Engineer: How does a binder hold a site that combines a strand's backbone, hydrophobic side chains and acidic groups? The target is an unannotated protein from Actinomycetes, and the binder is a 70-residue minibinder.

Target sequence: MPFLRKSSCPSIVNTCSIAATVGLPSRAVYSASKGAVMSLTLAMAADAVKEKIRVNCVNPGTADTPWIGRLLAQASDPAAERESLQARQPMGRLVSPEEVASAIIYLANPAQGSTTGTVLAVDGGMHGLRLPR

Starting binder: RTAFEQIMEVARAVHADGRERVLDFRDPAERPLRGVYRASRNPNVVLGHVFDRDGFQIMLQTITFPDPNQ

Analyst: It has to cover nonpolar surface without leaving buried polar groups unpaired. All structures and binding outcomes here are computed rather than measured. Each variant is compared with the parent, the best design so far.

Engineer: How do Phe4→His, Asp27→Glu and Ile58→Ala change affinity?

Analyst: They are predicted to lower it greatly. In the parent, Phe4 on the first helix nestles among target Ile12, Met44, Asp47, Ala48, Glu51 and Ile53, while Ile58 touches target Val37. The variant has no reliable pose, so contacts cannot assign blame.

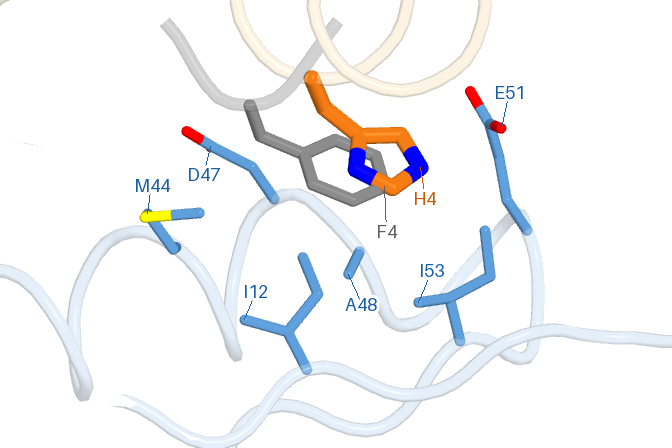
Phe4→His overlaid on the parent's pose, with the old side chain gray, the new orange, and target residues including Ile12 and Met44 blue. In every panel, a dashed line is a polar contact in that particular model; the text follows the consensus of the predictions, so the two can differ.

Engineer: Does binding get worse or better with Met59→Glu and Gln61→Glu?

Analyst: Neither, by prediction. These fourth-strand positions give up contact with target Leu40 and a hydrogen bond to target Asn14, respectively, so both interactions seem dispensable.

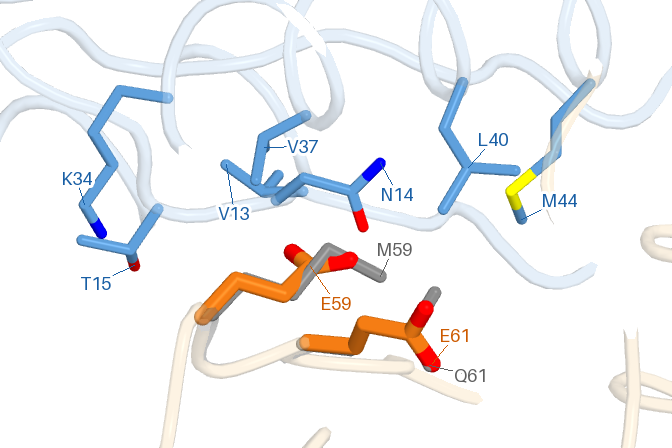
Met59→Glu and Gln61→Glu beside target Asn14, Val37 and Leu40.

Engineer: How would you describe the impact of Thr62→Ile?

Analyst: Strongly positive in the model, making this the parent. Either residue pairs its backbone with target Val13 and touches target Ile104. Isoleucine may suit that nonpolar neighbour better, and binder Leu60 gains packing and a hydrogen bond with target Thr15.

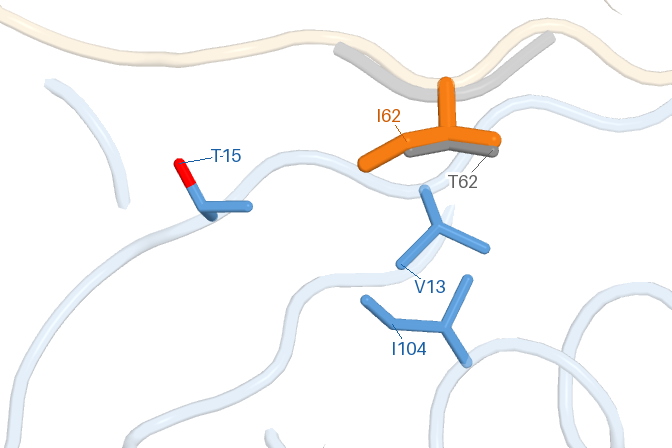
Thr62→Ile with target Val13, Thr15 and Ile104.

Engineer: Do Thr2→Asn and Ile62→Thr weaken the hold?

Analyst: No, the predicted hold becomes firmer, and both carry forward. Asn2, in the opening loop, adds a hydrogen bond to target Asp47, whose like charge no longer sits near binder Asp27. Binder Pro28 also reaches target Leu40. These gains may outweigh losing the extra contacts with target Thr15.

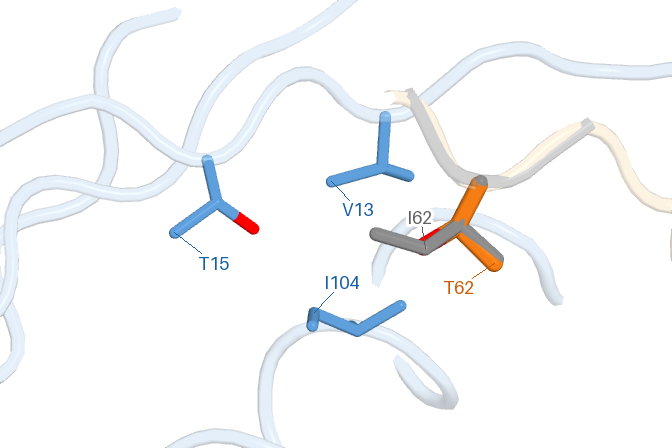
Ile62→Thr with target Val13, Thr15 and Ile104.

Engineer: Is the variant with Phe4→Leu and Leu60→Thr going to bind worse?

Analyst: Yes, far worse, as modelled. Leu4 keeps only target Asp47 and Ala48, while Thr60 preserves backbone pairing with target Thr15. An underfilled pocket is plausible, though neither edit is isolated.

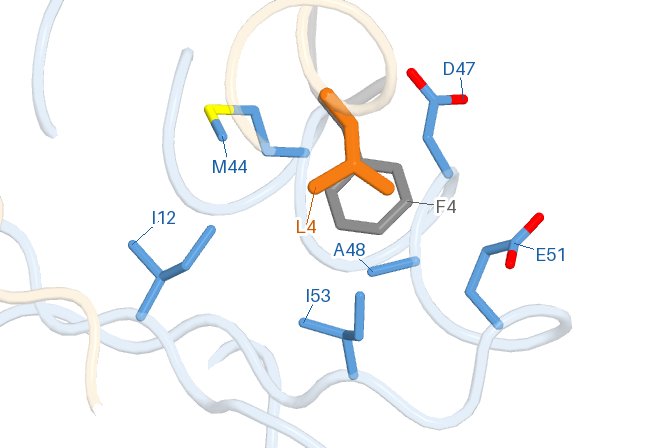
Phe4→Leu among target Ile12, Met44, Asp47 and Ala48.

Engineer: What do Phe4→Val and Ile7→Phe do to affinity?

Analyst: They are expected to lower it. Val4 reaches only target Met44 and Ala48. Phe7, one helical turn along, touches just target Met44, as isoleucine does, so its ring apparently cannot replace the missing one.

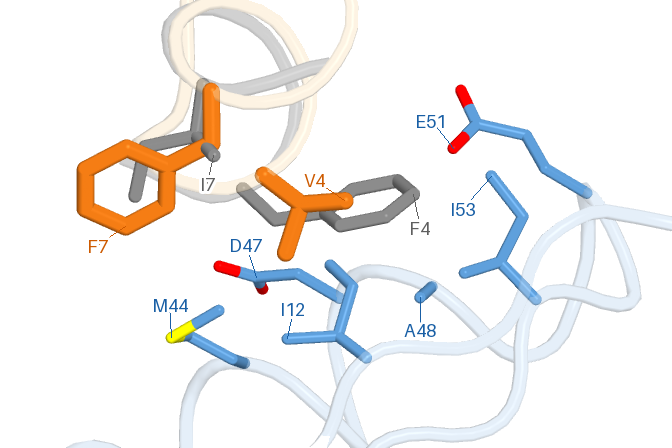
Phe4→Val and Ile7→Phe near target Met44 and Ala48.

Engineer: Is binding worse or better with Phe4→Tyr, Met8→Pro and Leu60→Glu?

Analyst: Much worse, by prediction, with no dependable pose to explain it. Proline could disrupt the helix, and the added hydroxyl or charge could be costly to bury.

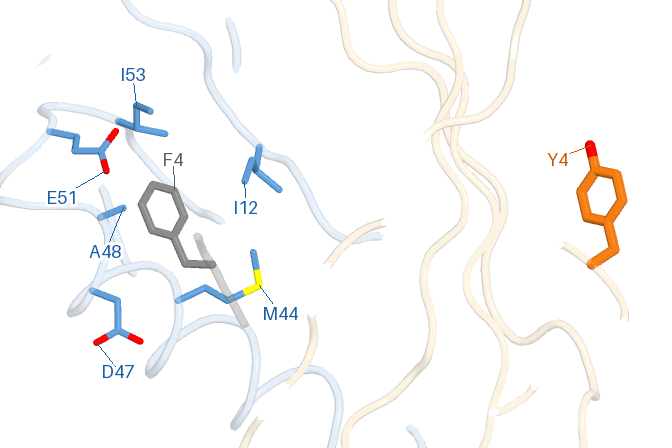
Phe4→Tyr overlaid on the parent's pose, near target Ile12, Met44 and Ile53.

Engineer: What is the impact of Glu30→Gly, Gln57→Glu and Thr64→Val?

Analyst: Positive, as computed, and all three enter the parent. Binder Glu57 and Ile58 gain backbone hydrogen bonds with target Ser17, extending the pairing, and binder Phe25 meets target Leu40. Val64 keeps threonine's contacts with target Ser11 and Ala108. Position 30, on the second strand, has no steady contact either way.

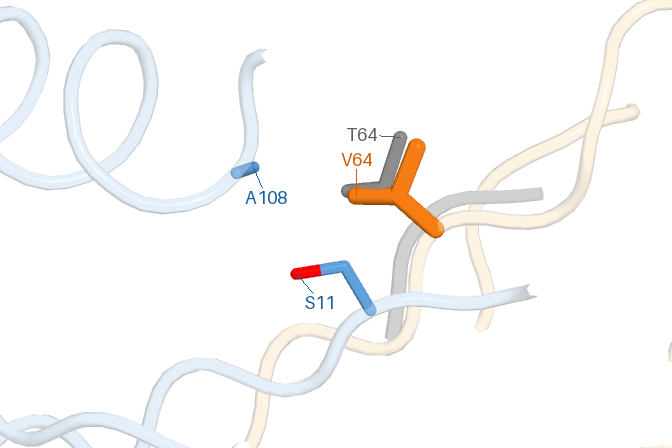
Thr64→Val beside target Ser11 and Ala108.

Engineer: Does Phe56→Met loosen the hold?

Analyst: No, the modelled hold is about the same. This loop residue nearly loses touch with target Leu24, suggesting that the ring's packing adds little.

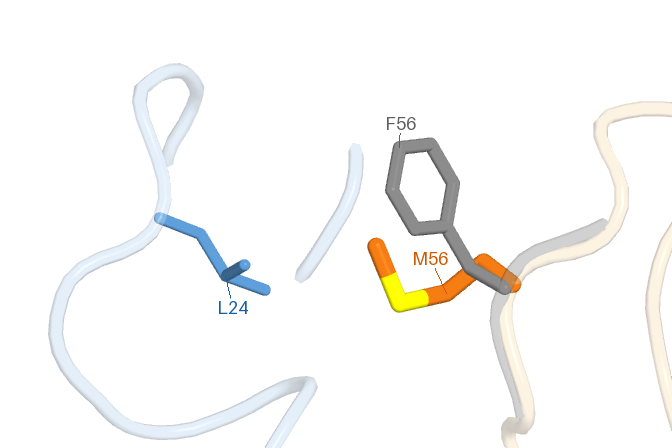
Phe56→Met beside target Leu24.

Engineer: Will the variant with Glu57→Gln and Val64→Thr bind worse?

Analyst: No, about equally, by prediction. Backbone bonds to target Ser17 and Ser11 survive, though contact with target Ala108 goes. These reversions leave binder Gly30 as the likely source of the earlier gain, which no direct contact explains.

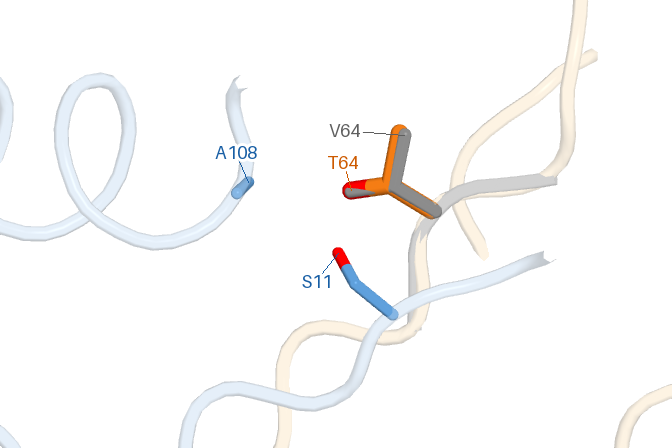
Val64→Thr beside target Ser11 and Ala108.

Engineer: How do Leu60→Trp and Asn69→Trp change affinity?

Analyst: Predicted affinity hardly moves. Trp60 keeps the backbone pairing and adds packing against target Thr15 and Ile104, while position 69, in the tail, still finds no steady partner. Extra bulk here seems unrewarded.

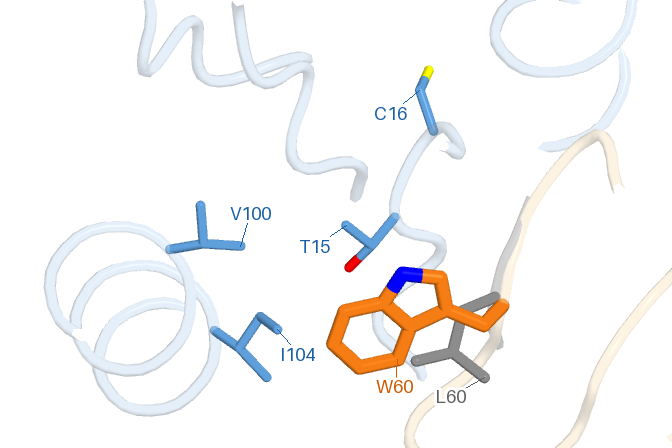
Leu60→Trp near target Thr15 and Ile104.

Engineer: Do Phe4→Trp and Ile58→Leu make binding worse or better?

Analyst: Worse, in the model. Trp4 hydrogen-bonds to the backbone of target Asp47 but loses target Ile12, and the salt bridge from binder Arg12 to target Glu51 disappears. The larger ring may fit poorly, though Leu58 also loses its pairing with target Ser17.

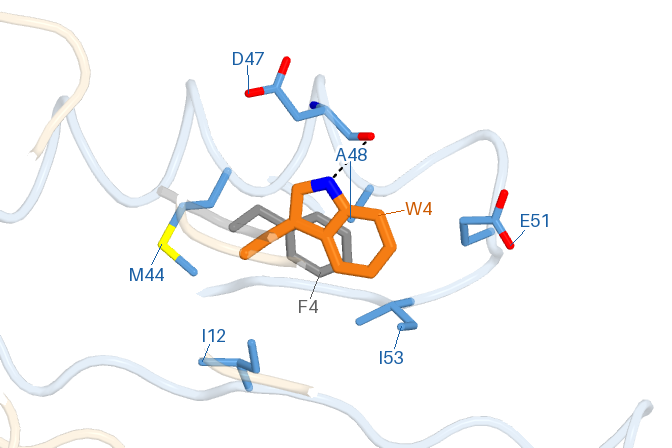
Phe4→Trp among target Ile12, Asp47 and Glu51.

Engineer: How would you describe the effect of Asn2→Met, Phe4→His and Val64→Ile?

Analyst: Strongly negative for predicted binding. Met2 forfeits the hydrogen bond to target Asp47, while Ile64 keeps valine's contacts. His4 bonds to target Glu51 but leaves target Ile12, Met44 and Ile53, probably a poor exchange for hydrophobic burial.

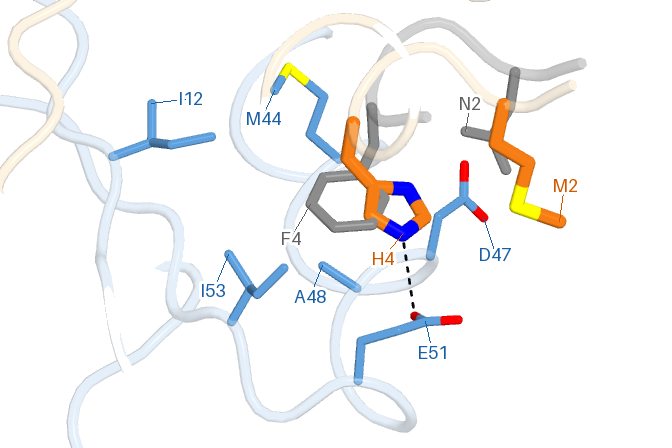
Phe4→His and Asn2→Met near target Met44, Asp47 and Glu51.

Engineer: Does Ile63→Thr reduce the hold?

Analyst: No, the computed hold is essentially unaffected. Threonine, also branched and suited to strands, still rests against target Ile12. The backbone bonds to target Ser17 vanish without evident cost.

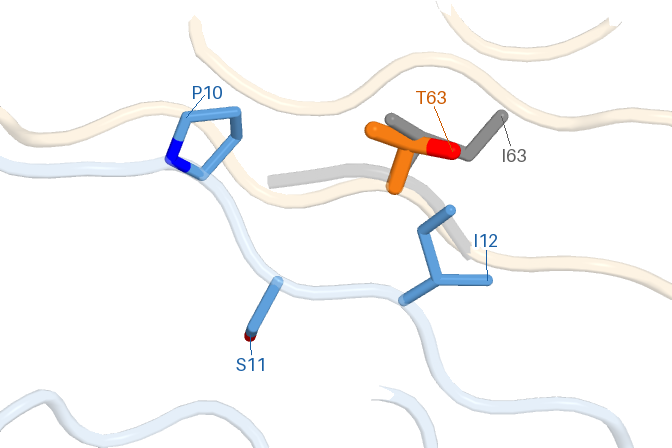
Ile63→Thr beside target Pro10, Ser11 and Ile12.

Engineer: Is binding going to be worse with Glu57→Gln and Ile58→Leu?

Analyst: No, it is predicted to be about equal. Contacts with target Ser17 and Val37 go, and Leu58 gains a backbone hydrogen bond with target Lys34. Leucine's tolerance here points toward binder Trp4 as the earlier liability.

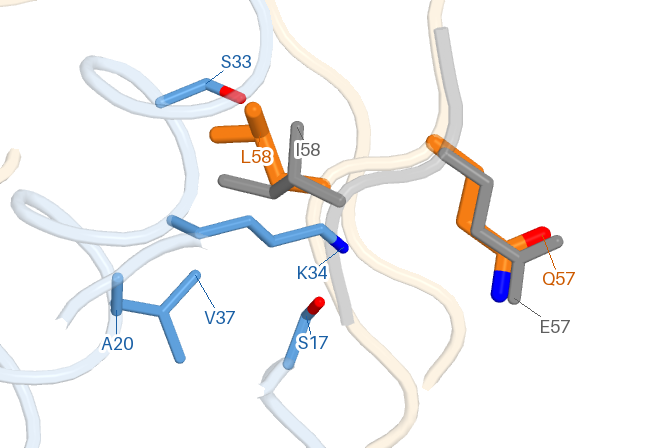
Ile58→Leu and Glu57→Gln near target Ser17, Lys34 and Val37.

Engineer: How do Asn2→Thr and Phe56→Glu affect affinity?

Analyst: They are expected to leave it about unchanged, despite losing the hydrogen bond to target Asp47 and contact with target Leu24. That bond alone therefore seems unlikely to explain the gain that accompanies binder Asn2.

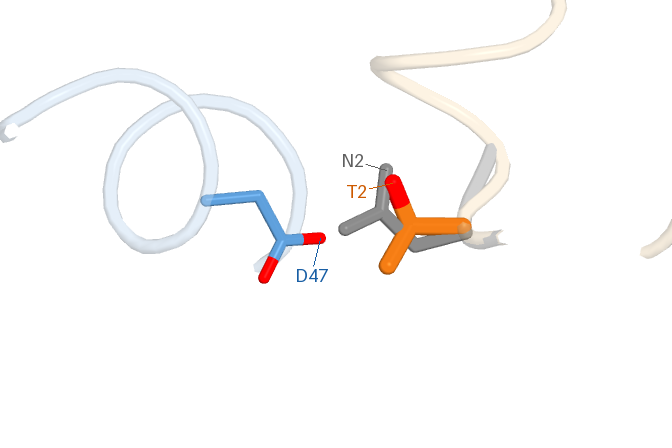
Asn2→Thr beside target Asp47.

Engineer: Is binding better or worse with Asp24→Arg, Pro28→Asp and Arg31→Ile?

Analyst: Neither, as modelled. In its loop, Asp28 trades target Leu40 for target Ala43 and a hydrogen bond to target Ser39, perhaps an even exchange. Binder Arg24 and Ile31 make no lasting contact.

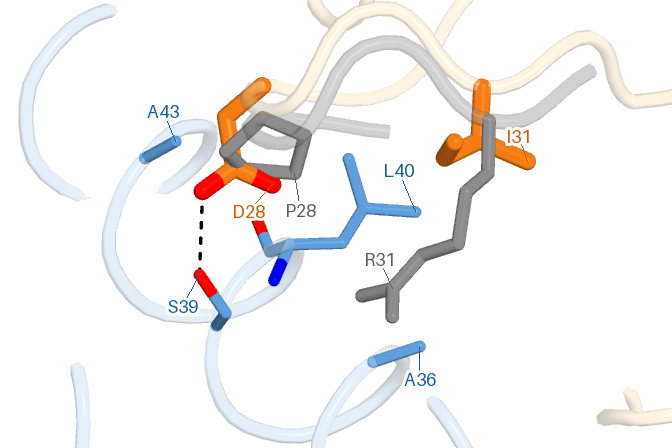
Pro28→Asp and Arg31→Ile near target Ser39, Leu40 and Ala43.

Engineer: What impact does Ile58→Val have?

Analyst: Negligible, by prediction. The shorter side chain loses target Val37 but retains target Ser33 and the backbone pairing with target Ser17, which apparently suffices.

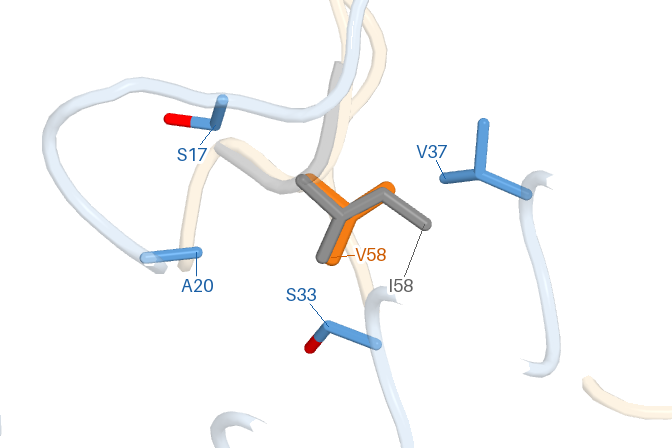
Ile58→Val with target Ser17, Ser33 and Val37.

Engineer: Does Met8→Asp weaken the hold?

Analyst: No, the predicted hold stays similar. Methionine lies against target Pro10 and Ile12, whereas aspartate only grazes target Pro10 and Ile53. Binder Arg12 also loses its salt bridge, so neither helix interaction appears essential.

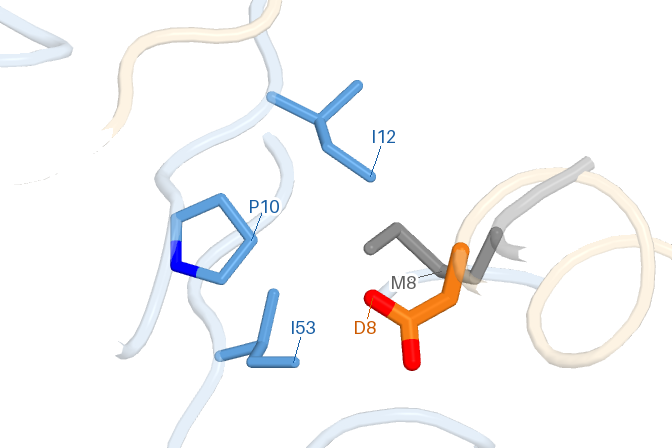
Met8→Asp near target Pro10, Ile12 and Ile53.

Engineer: Which design is best overall?

Analyst: The parent carrying Thr2→Asn, Glu30→Gly, Gln57→Glu and Thr64→Val. It is predicted to bind far better than the start, with a confidently modelled interface.

Final binder: RNAFEQIMEVARAVHADGRERVLDFRDPAGRPLRGVYRASRNPNVVLGHVFDRDGFEIMLQTIVFPDPNQ

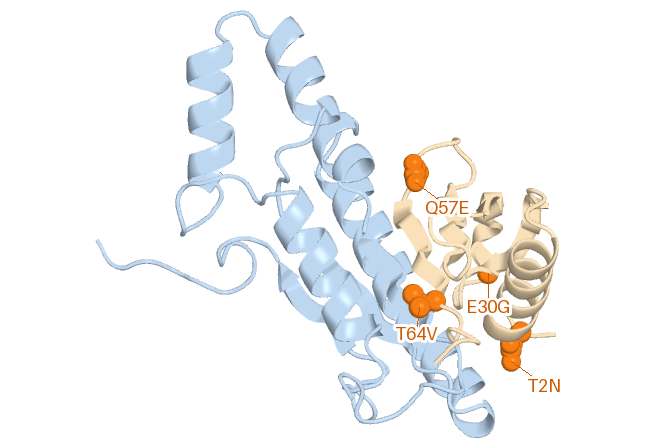
The final complex, with the target pale blue, the binder pale orange and side chains that differ from the start as orange spheres.

Engineer: What does this target want from a binder?

Analyst: The predictions favor a strand whose backbone at binder positions 60, 62 and 64 pairs with target Thr15, Val13 and Ser11, plus phenylalanine at binder position 4 against target Ile12, Met44, Ala48 and Ile53. Branched residues suit binder positions 62 to 64. Isoleucine at 62 helps greatly alone, although the best design has threonine there, and glycine at 30 seems to help indirectly. Binder positions 8, 28, 56 to 59 and 61 tolerate the replacements tried.

Above all, the predictions favor leaving binder Phe4 alone. Every variant with a smaller, larger or more polar residue there fares worse, though each also carries other edits.